The target was ribonuclease M5, a TOPRIM-domain 5S rRNA maturation endonuclease from Aquificota, or possibly one domain of it: MELSSLKEWLQKLKESSQKEGVYTLVEGKRDLNKLKELGVKNIYPIKGKRFYDILEDLENAHLVIILTDLDKQGEKMYKKLSFILEREGVPVEGRFREKLKEIGIKHIEDIPVRSEDVSKENNTLS

The starting binder was an antibody Fv, numbered here sequentially along each chain: VH: QVQLVQSGGGVVQPGRSLKLSCLASGYNFSLFWMNWVKQRPGRGLEWIGRINPNNGATHYNQDFKDRFTISRDKSKNTLYLQMNSLRPEDTAVYYCARENFRELEDWGQGTLVTVSS VL: DIQMTQSPSTLSASVGDRVTITCKASENDIEEVSWYQQKPGKAPKLLIYGTDDLHTGVPSRFSGSGSGTDFTLTISSLQPDDFATYYCGQKHSGRWTFGQGTKVEVK

Backbone model:
């Protein structure tokens, strides 16, 4: 998956998030609300849950996207979550997180686009 | 849209068996644990157990484990509750419910089972 | 096993009242609760998940709060549609438990 802009990033994330069994993990409620506002589906906030509880909740997932904040603590969380999920057979997609690093965004709640910025609407024939 | 449509209830004598069904549609059946919940008339909600439709793993309330069995058929998107050796205290409405993480997000309409002599 | 104790068991209230229902866990091993509304002859429906998040379509007069062993459902201004029985629920180690219910009734 090649993500050349933040608009493409959001479009692809929205598309992935609408697939059944695809979940996007965030740290807390502000992150959840931000991604929800952007049109992302199936968001899982980690907020103080134990790792084993997170794994139990996601054991049937087809794919997990992890968008913990891109600071030191968020990177440690990403690595640990990726390890436990992949060990149990749950695939993790890291490229969405890596693109945010390349852009320099550190906190999910601070993503500077809105849903309408990336919606082509869809030029539905209407 | 998620739908859980229940069937299989009725009036039976003590000692008999019943198998309740819960037909799921509108989502991928294998992704979410499915639960059975009992509610006696005028009483609260009592959890019976759950099943992981993907692999068939189960957890049970110990009060029900000896007489009740939860199963599923993935090809039919159907959850089952087998109830054996029925007693008058098993008279209740039985709900199926789809578990999303840590909540029971979607519920069937309920199936009345009446056990009377 | 975690036990959930609701109080009060029955609550009489008028339209416009602020209603508070509490749910107390027997141990502090739980991390969050969900709240359900049930009307006679109907299935329960989810109101609140994650302790304090409104389920889709739930009016904003409902709110949830709490941590540790103490959790609260609040209705800021009771409406006629809100006369119902309310349950808290939680999952711990793959097992669900519910509070015994709180009936909110007229007057």
């Amino acid at each position: 998956m090649e993500l050349s802009s933040l608009k493409e990033w959001l479009q692809k994330l929205k598309e992935s998030s609408q697939k059944e069994g695809v979940y996007t993990l965030v740290e807390g409620k502000r992150d959840l609300n931000k991604l929800k506002e952007l049109g992302v589906k199936n968001i899982y906030p980690i907020k103080g849950k134990r790792f084993y509880d997170i794994l139990e909740d996601l054991e049937n997932a087809h794919l997990v996207i992890i968008l913990t904040d891109l600071d030191k603590q968020g990177e440690k969380m990403y690595k640990k979550l990726s390890f436990i999920l992949e060990r149990e057979g749950v695939p993790v997609e890291g490229r969405f997180r890596e693109k945010l690093k390349e852009i320099g965004i550190k906190h999910i709640e601070d993503i500077p686009v809105r849903s309408e910025d990336v919606s082509k609407e869809n030029n539905t024939l209407s | 849209q998620v739908q859980l449509v229940q069937s299989g209830g009725g009036v039976v004598q003590p000692g008999r068996s019943l198998k309740l069904s819960c037909l799921a549609s509108g989502y991928n059946f294998s992704l979410f644990w499915m639960n059975w919940v009992k509610q006696r008339p005028g009483r609260g909600l009592e959890w019976i157990g759950r099943i992981n439709p993907n692999n068939g793993a189960t957890h049970y309330n110990q009060d029900f484990k000896d007489r009740f069995t939860i199963s599923r058929d993935k090809s039919k998107n159907t959850l089952y509750l087998q109830m054996n050796s029925l007693r008058p205290e098993d008279t209740a409405v039985y709900y199926c419910a789809r578990e999303n993480f840590r909540e029971l997000e979607d519920w069937g309409q309920g199936t009345l089972v009446t056990v009377s002599s | 096993d975690i036990q959930m104790t609701q109080s009060p068991s029955t609550l009489s209230a008028s339209v416009g009242d602020r209603v508070t229902i509490t749910c107390k866990a027997s141990e502090n091993d739980i991390e969050e609760v969900s709240w359900y509304q049930q009307k006679p002859g109907k299935a329960p429906k989810l109101l609140i998940y994650g302790t304090d998040d409104l389920h889709t379509g739930v009016p904003s007069r409902f709110s949830g709060s709490g941590s540790g062993t103490d959790f609260t459902l609040t209705i800021s201004s009771l409406q006629p549609d809100d006369f119902a029985t309310y349950y808290c629920g939680q999952k711990h180690s793959g097992r669900w438990t519910f509070g015994q219910g709180t009936k909110v009734e007229v007057k």

The site combined an acidic helix (target D53, E56, D57), loops (E20, K49, R50, E59, N60), two strand tyrosines (Y23, Y44) and a helical stretch bearing K29, L32 and K36. All structures and effects on binding were a prediction model's estimates, presumably reasonable but never measured.

The first candidate combined heavy-chain R50Y with light-chain E31D. The arginine had formed a salt bridge with target E56, while the glutamate lay against target K49, near the like charge of target D53. Introducing the pair brought a steep decline in predicted binding. The Fv could not be placed reliably, leaving no contacts to read, though losing the bridge to E56 was a plausible cause.

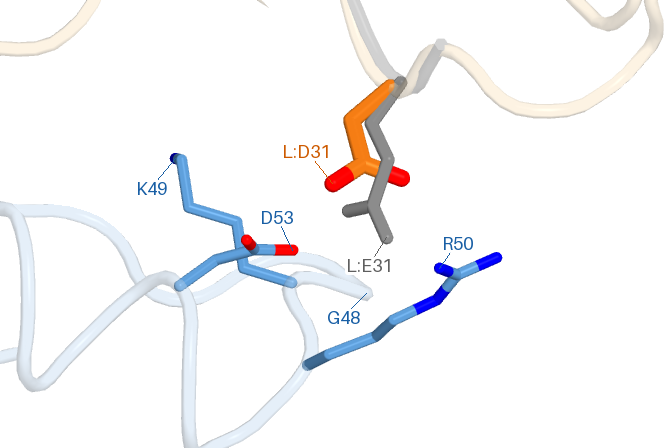
Light-chain E31D is laid onto the earlier pose near target G48, K49, R50 and D53, with the old side chain gray, the new one orange and target residues blue. Throughout, dashed lines are the polar contacts of just the one model drawn; a bond that most other predictions lack is treated as absent in the text.

Heavy-chain R102G and light-chain D53V replaced residues that had formed salt bridges with target D57 and K29, respectively. Once these swaps were made, the Fv was predicted to bind far more loosely than the starting design. No dependable arrangement of the complex emerged, and the cost could not be divided between them.

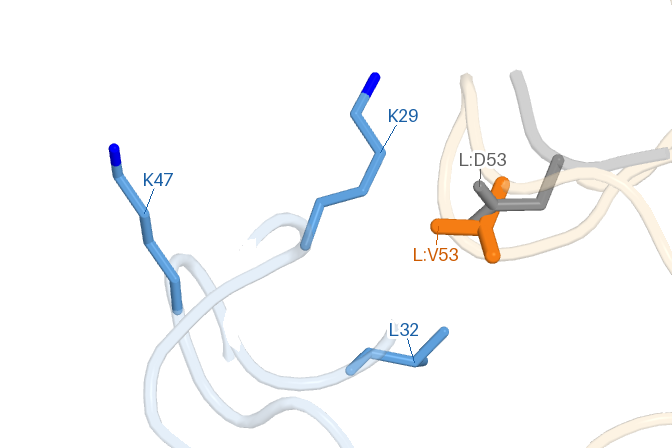
Light-chain D53V is shown with target K29, L32 and K47.

The next candidate carried light-chain D52F, D53W, S93W and G94P. Both aspartates had paired with target K29, while S93 and G94 only grazed target E56. Against the target, this variant was predicted to perform far worse than the current lead, still the starting design. Its placement was uncertain; trading both carboxylates beside a lysine for bulky rings may have contributed.

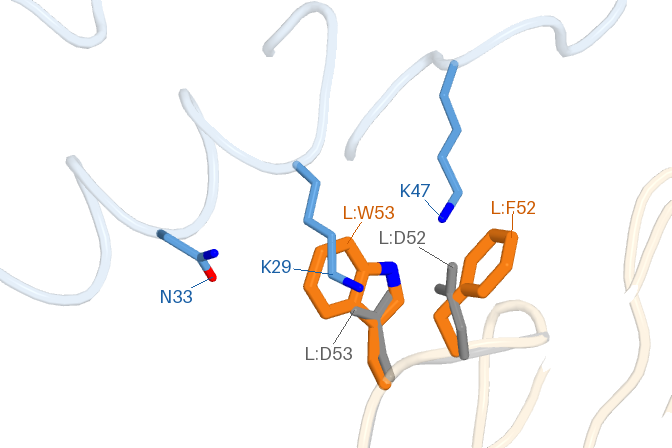
Light-chain D53W and D52F are laid onto the earlier pose beside target K29, N33 and K47.

Heavy-chain N28T and F32Y both fell in CDR-H1, where N28 had made a backbone hydrogen bond to target E20 and F32 had brushed target Y23 and N60. Their computed effect on binding was favorable, and this candidate became the current lead. T28 kept the backbone bond and added another hydrogen bond to E20, while Y32 both rested on E20 and hydrogen-bonded to it. Hydroxyls are good donors to a carboxylate, which probably explained the pair's advantage.

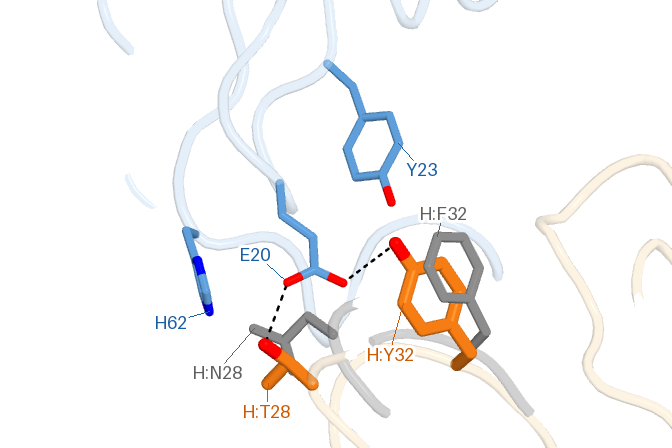
Heavy-chain N28T and F32Y are shown with target E20, Y23 and H62.

Heavy-chain R102G was then paired with light-chain S93D. In the new lead, R102 lay against target P45 and near the positive K29, and S93 scarcely reached target D53. When this candidate was assessed, its predicted binding was much weaker than the lead's. D93 bridged to target R50, though close to the acidic target D53, and G102 only skimmed target D57. Glycine may have both emptied part of the interface and loosened CDR-H3.

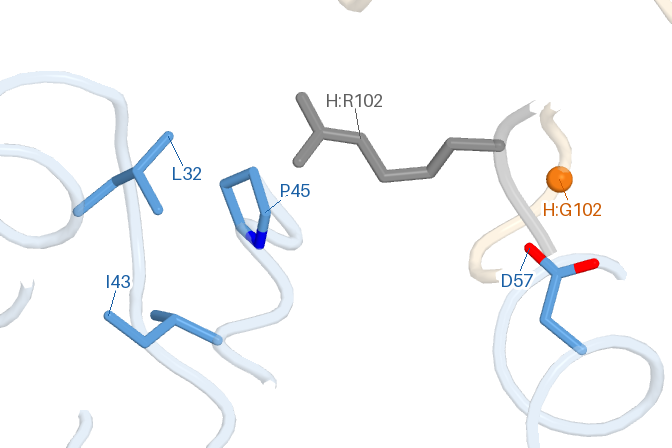
Heavy-chain R102G is shown with target L32, I43, P45 and D57.

Heavy-chain Y27V altered a residue at the fringe of target E20, and light-chain K91R one that bridged to target D57. Versus the current lead, the pair was predicted to bind worse. R91 reached both target E56 and D57, but heavy-chain S30 and N52 lost hydrogen bonds to target N60 and E59. These mixed changes did not clearly explain the result.

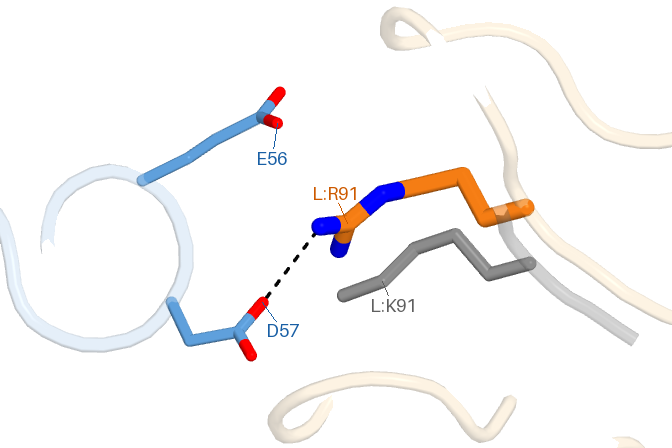
Light-chain K91R is shown with target E56 and D57.

Heavy-chain L31F and Y32N came next. L31 had nestled among target E20, G21, N60 and H62, with Y32 bonded to E20. Making these swaps produced a large drop in modelled binding. F31 retained only E20 and G21, and N32 merely brushed N60. Asparagine was probably too short to reach E20, and the rigid phenyl ring may have fitted less well than leucine.

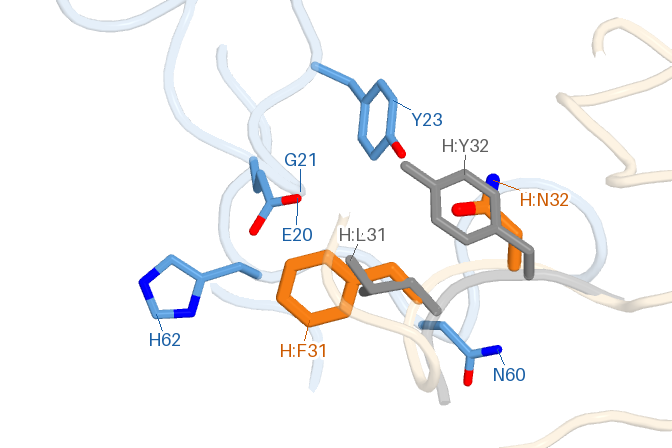
Heavy-chain L31F and Y32N are shown with target E20, G21, Y23, N60 and H62.

Heavy-chain Y32I changed the same partner of target E20, this time alongside heavy-chain F101Y, at a ring that lay against target Y23, Y44 and D57. With both in place, the Fv was expected to hold the target much more loosely. Y101 kept those contacts and added a hydrogen bond to the backbone of target I43, whereas I32 lost E20. That loss seemed the likelier cause.

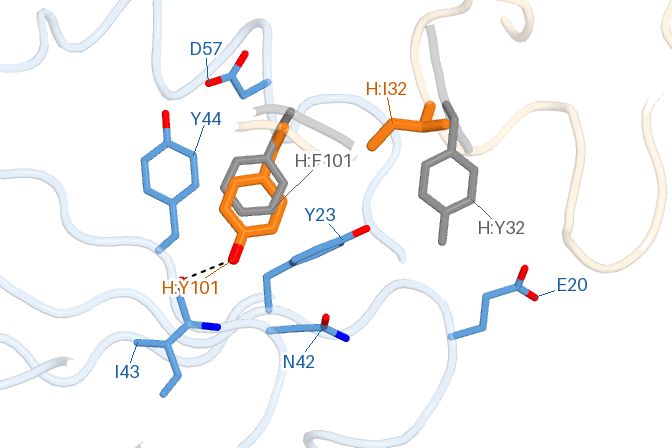
Heavy-chain F101Y and Y32I are shown with target E20, Y23, I43, Y44 and D57.

Another candidate joined heavy-chain F101L, at the same ring, to light-chain S93D, at the serine on the edge of target D53. It performed better than the current lead in the prediction and replaced it. L101 still lay against target Y23 and Y44, neighboring heavy-chain N100 gained a hydrogen bond to Y23, and D93 again bridged to target R50. The smaller side chain may have let CDR-H3 settle, or the new ion pair may have helped; neither swap was tested alone.

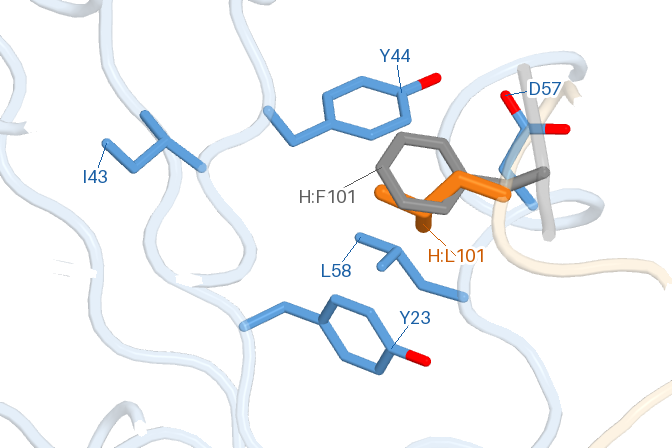
Heavy-chain F101L is shown with target Y23, I43, Y44, D57 and L58.

Heavy-chain Y32F and N52R replaced the hydrogen-bonding partners of target E20 and N60, respectively. The predicted effect on binding was unfavorable. R52 kept a bond to N60 and added a salt bridge to target E59, while F32 stayed against E20 without bonding to it. The missing hydroxyl may have outweighed the gains, although arginine could have carried its own cost.

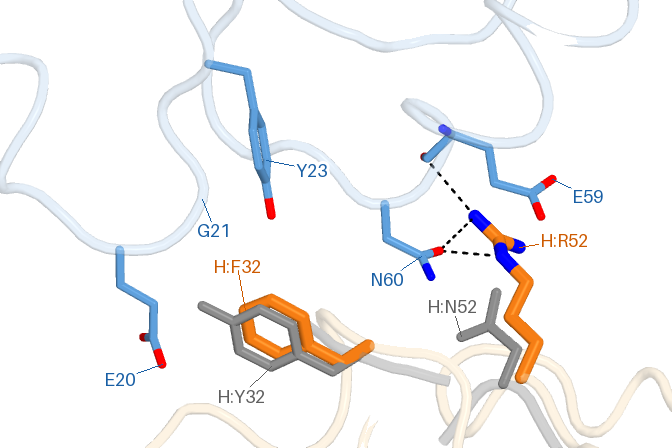
Heavy-chain N52R and Y32F are shown with target E20, Y23, E59 and N60.

Heavy-chain T28N and R102V were combined with light-chain G50A and D52Y. T28 had bonded to target E20 and R102 had bridged to target D57, while G50 and D52 held target K29 by a backbone hydrogen bond and a salt bridge. This candidate's computed binding proved far weaker than the lead's. N28 kept only its backbone bond, V102 made glancing contacts, A50 had no steady partner, and Y52 simply leaned on K29. The polar losses probably added up.

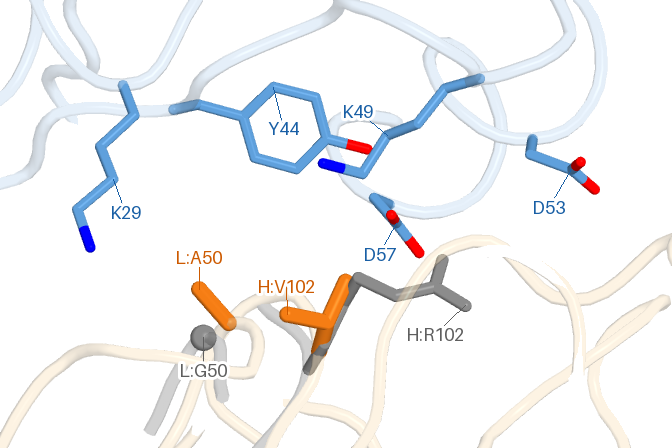
Heavy-chain R102V and light-chain G50A are shown with target K29, Y44, K49, D53 and D57.

Heavy-chain R102D reversed the charge facing target D57, and light-chain G94K added a side chain where glycine had grazed target E56. Compared with the current lead, the variant was predicted to bind far worse. K94 rested on E56, and D102 found target K49 but sat near D57, as did heavy-chain E99. Repulsion among these carboxylates was a likely reason.

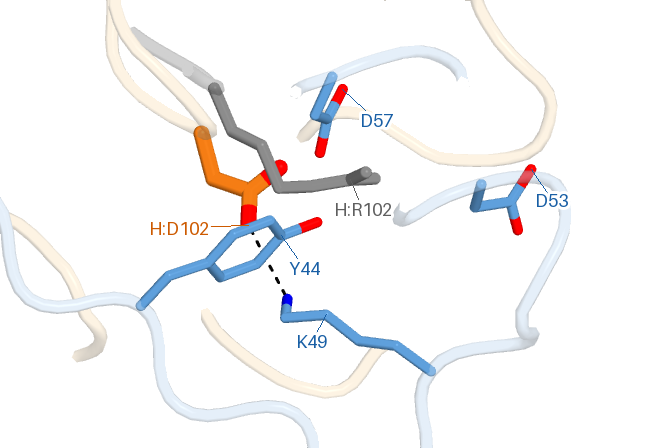
Heavy-chain R102D is shown with target Y44, K49, D53 and D57.

Heavy-chain L31I came with light-chain E31G. The leucine lay against target E20 and H62, and the glutamate by now hardly reached target G48 and K49. Introducing both gave no appreciable shift in predicted binding, and the lead was kept. I31 preserved the leucine's contacts, and G31 made no steady ones. A similar aliphatic group apparently sufficed at one position, with little to lose at the other.

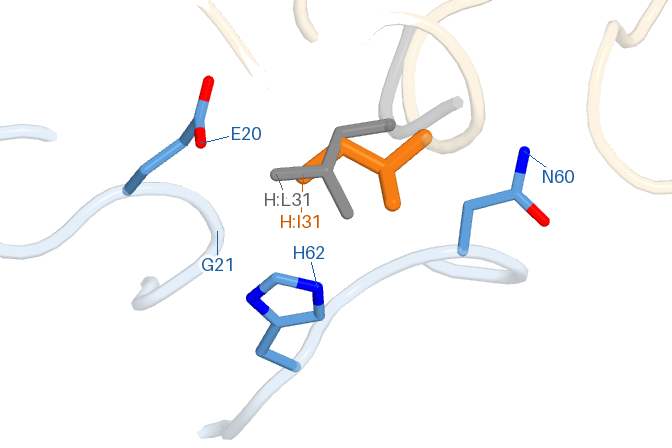
Heavy-chain L31I is shown with target E20, G21, N60 and H62.

Heavy-chain N52D and light-chain D53T followed. The asparagine had bonded to target N60, and the aspartate had bridged to target K29 and K36. Once they were exchanged, the Fv was predicted to bind much more loosely. No trustworthy pose was available to explain this, though a new negative charge near target E59 could have been repelled.

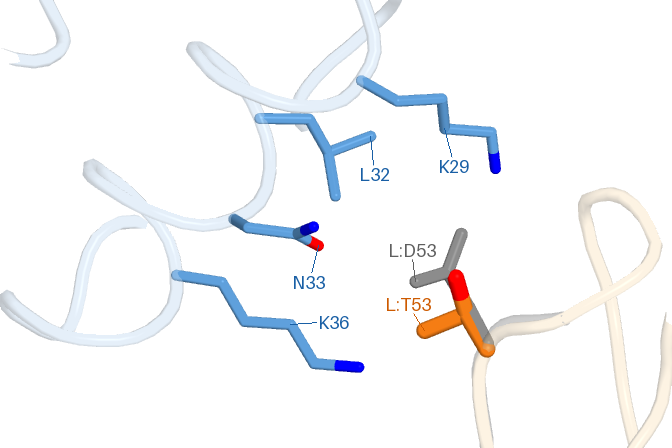
Light-chain D53T is laid onto the earlier pose beside target K29, L32, N33 and K36.

Heavy-chain S30T and A57R were tried with light-chain I30D and D53V. S30 had lightly touched target N60, A57 and I30 had no steady partners, and the aspartate paired with target K29 and K36. Against the target, this candidate was predicted to outperform the current lead, and all four swaps were carried forward. R57 bridged to target E56 and E59, T30 made a backbone hydrogen bond to N60, V53 settled against target L32 and K36, and D30 just reached target G48. Added positive charge at the acidic patch plausibly helped, while nonpolar contact may have compensated for the lost lysine bridges.

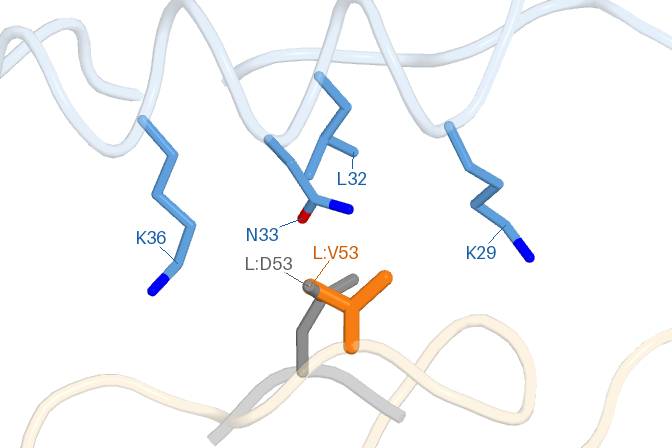
Light-chain D53V is shown with target K29, L32, N33 and K36.

Light-chain D30Y and E31D changed the aspartate that grazed target G48 and the glutamate near the like-charged target D53. Their computed effect on binding was essentially null, so the lead stood. Y30 lay across target G48, K49 and D53, hydrogen-bonding to that aspartate and to the backbone of target R50. D31 only brushed target K29, and light-chain E32 lost its bridge to that lysine, which may have offset the gains.

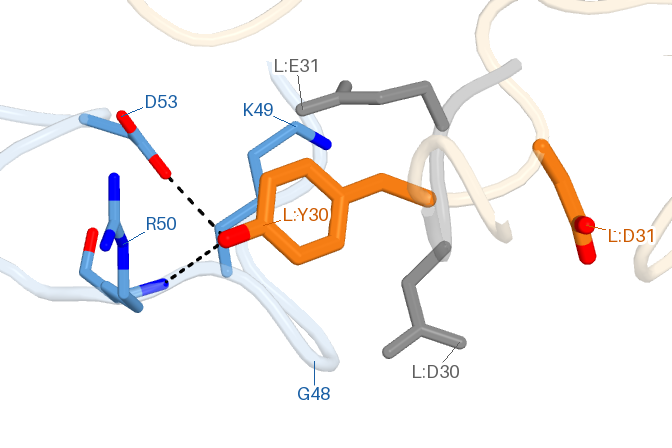
Light-chain D30Y and E31D are shown with target G48, K49, R50 and D53, with the old binder laid onto the new pose.

The best design overall carried heavy-chain N28T, S30T, F32Y, A57R and F101L with light-chain I30D, D53V and S93D. Its interface was modelled with confidence, and it was predicted to bind far better than the start: VH: QVQLVQSGGGVVQPGRSLKLSCLASGYTFTLYWMNWVKQRPGRGLEWIGRINPNNGRTHYNQDFKDRFTISRDKSKNTLYLQMNSLRPEDTAVYYCARENLRELEDWGQGTLVTVSS VL: DIQMTQSPSTLSASVGDRVTITCKASENDDEEVSWYQQKPGKAPKLLIYGTDVLHTGVPSRFSGSGSGTDFTLTISSLQPDDFATYYCGQKHDGRWTFGQGTKVEVK

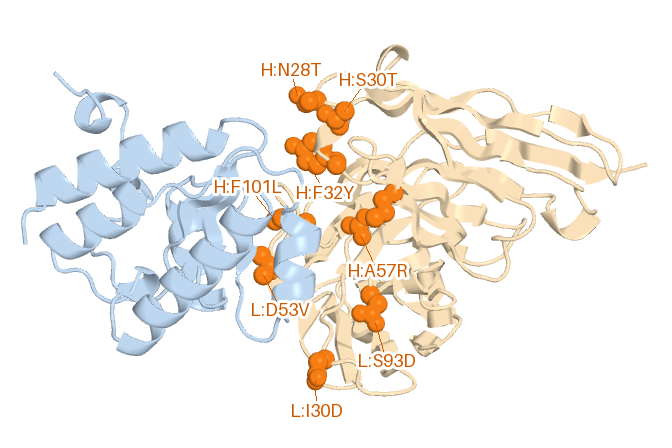
The whole final complex is shown with the target pale blue, the binder pale orange and side chains that differ from the start as orange spheres.

Because swaps always came in groups, preferences at single positions remained inferences. On the heavy chain, the predictions favored the hydroxyl donors T28 and Y32 at target E20, leucine or isoleucine at position 31, and L101 against target Y23 and Y44. They favored meeting target E56, D57 and E59 with positive charge from heavy-chain R50, R57 and R102 and light-chain K91, with neutral hydrogen bonds from heavy-chain T30 and N52 to target N60. The basic target residues K29, K49 and R50 were matched by light-chain E32, D52 and D93, while light-chain position 53 accepted valine beside target L32.

The predictions disfavored every candidate that replaced heavy-chain Y32, R50, N52 or R102, or put an aromatic ring at light-chain position 52. Extra contacts alone did not ensure better computed binding: the favored designs kept hydroxyls on target E20 and complementary charges across both the acidic and basic parts of the site.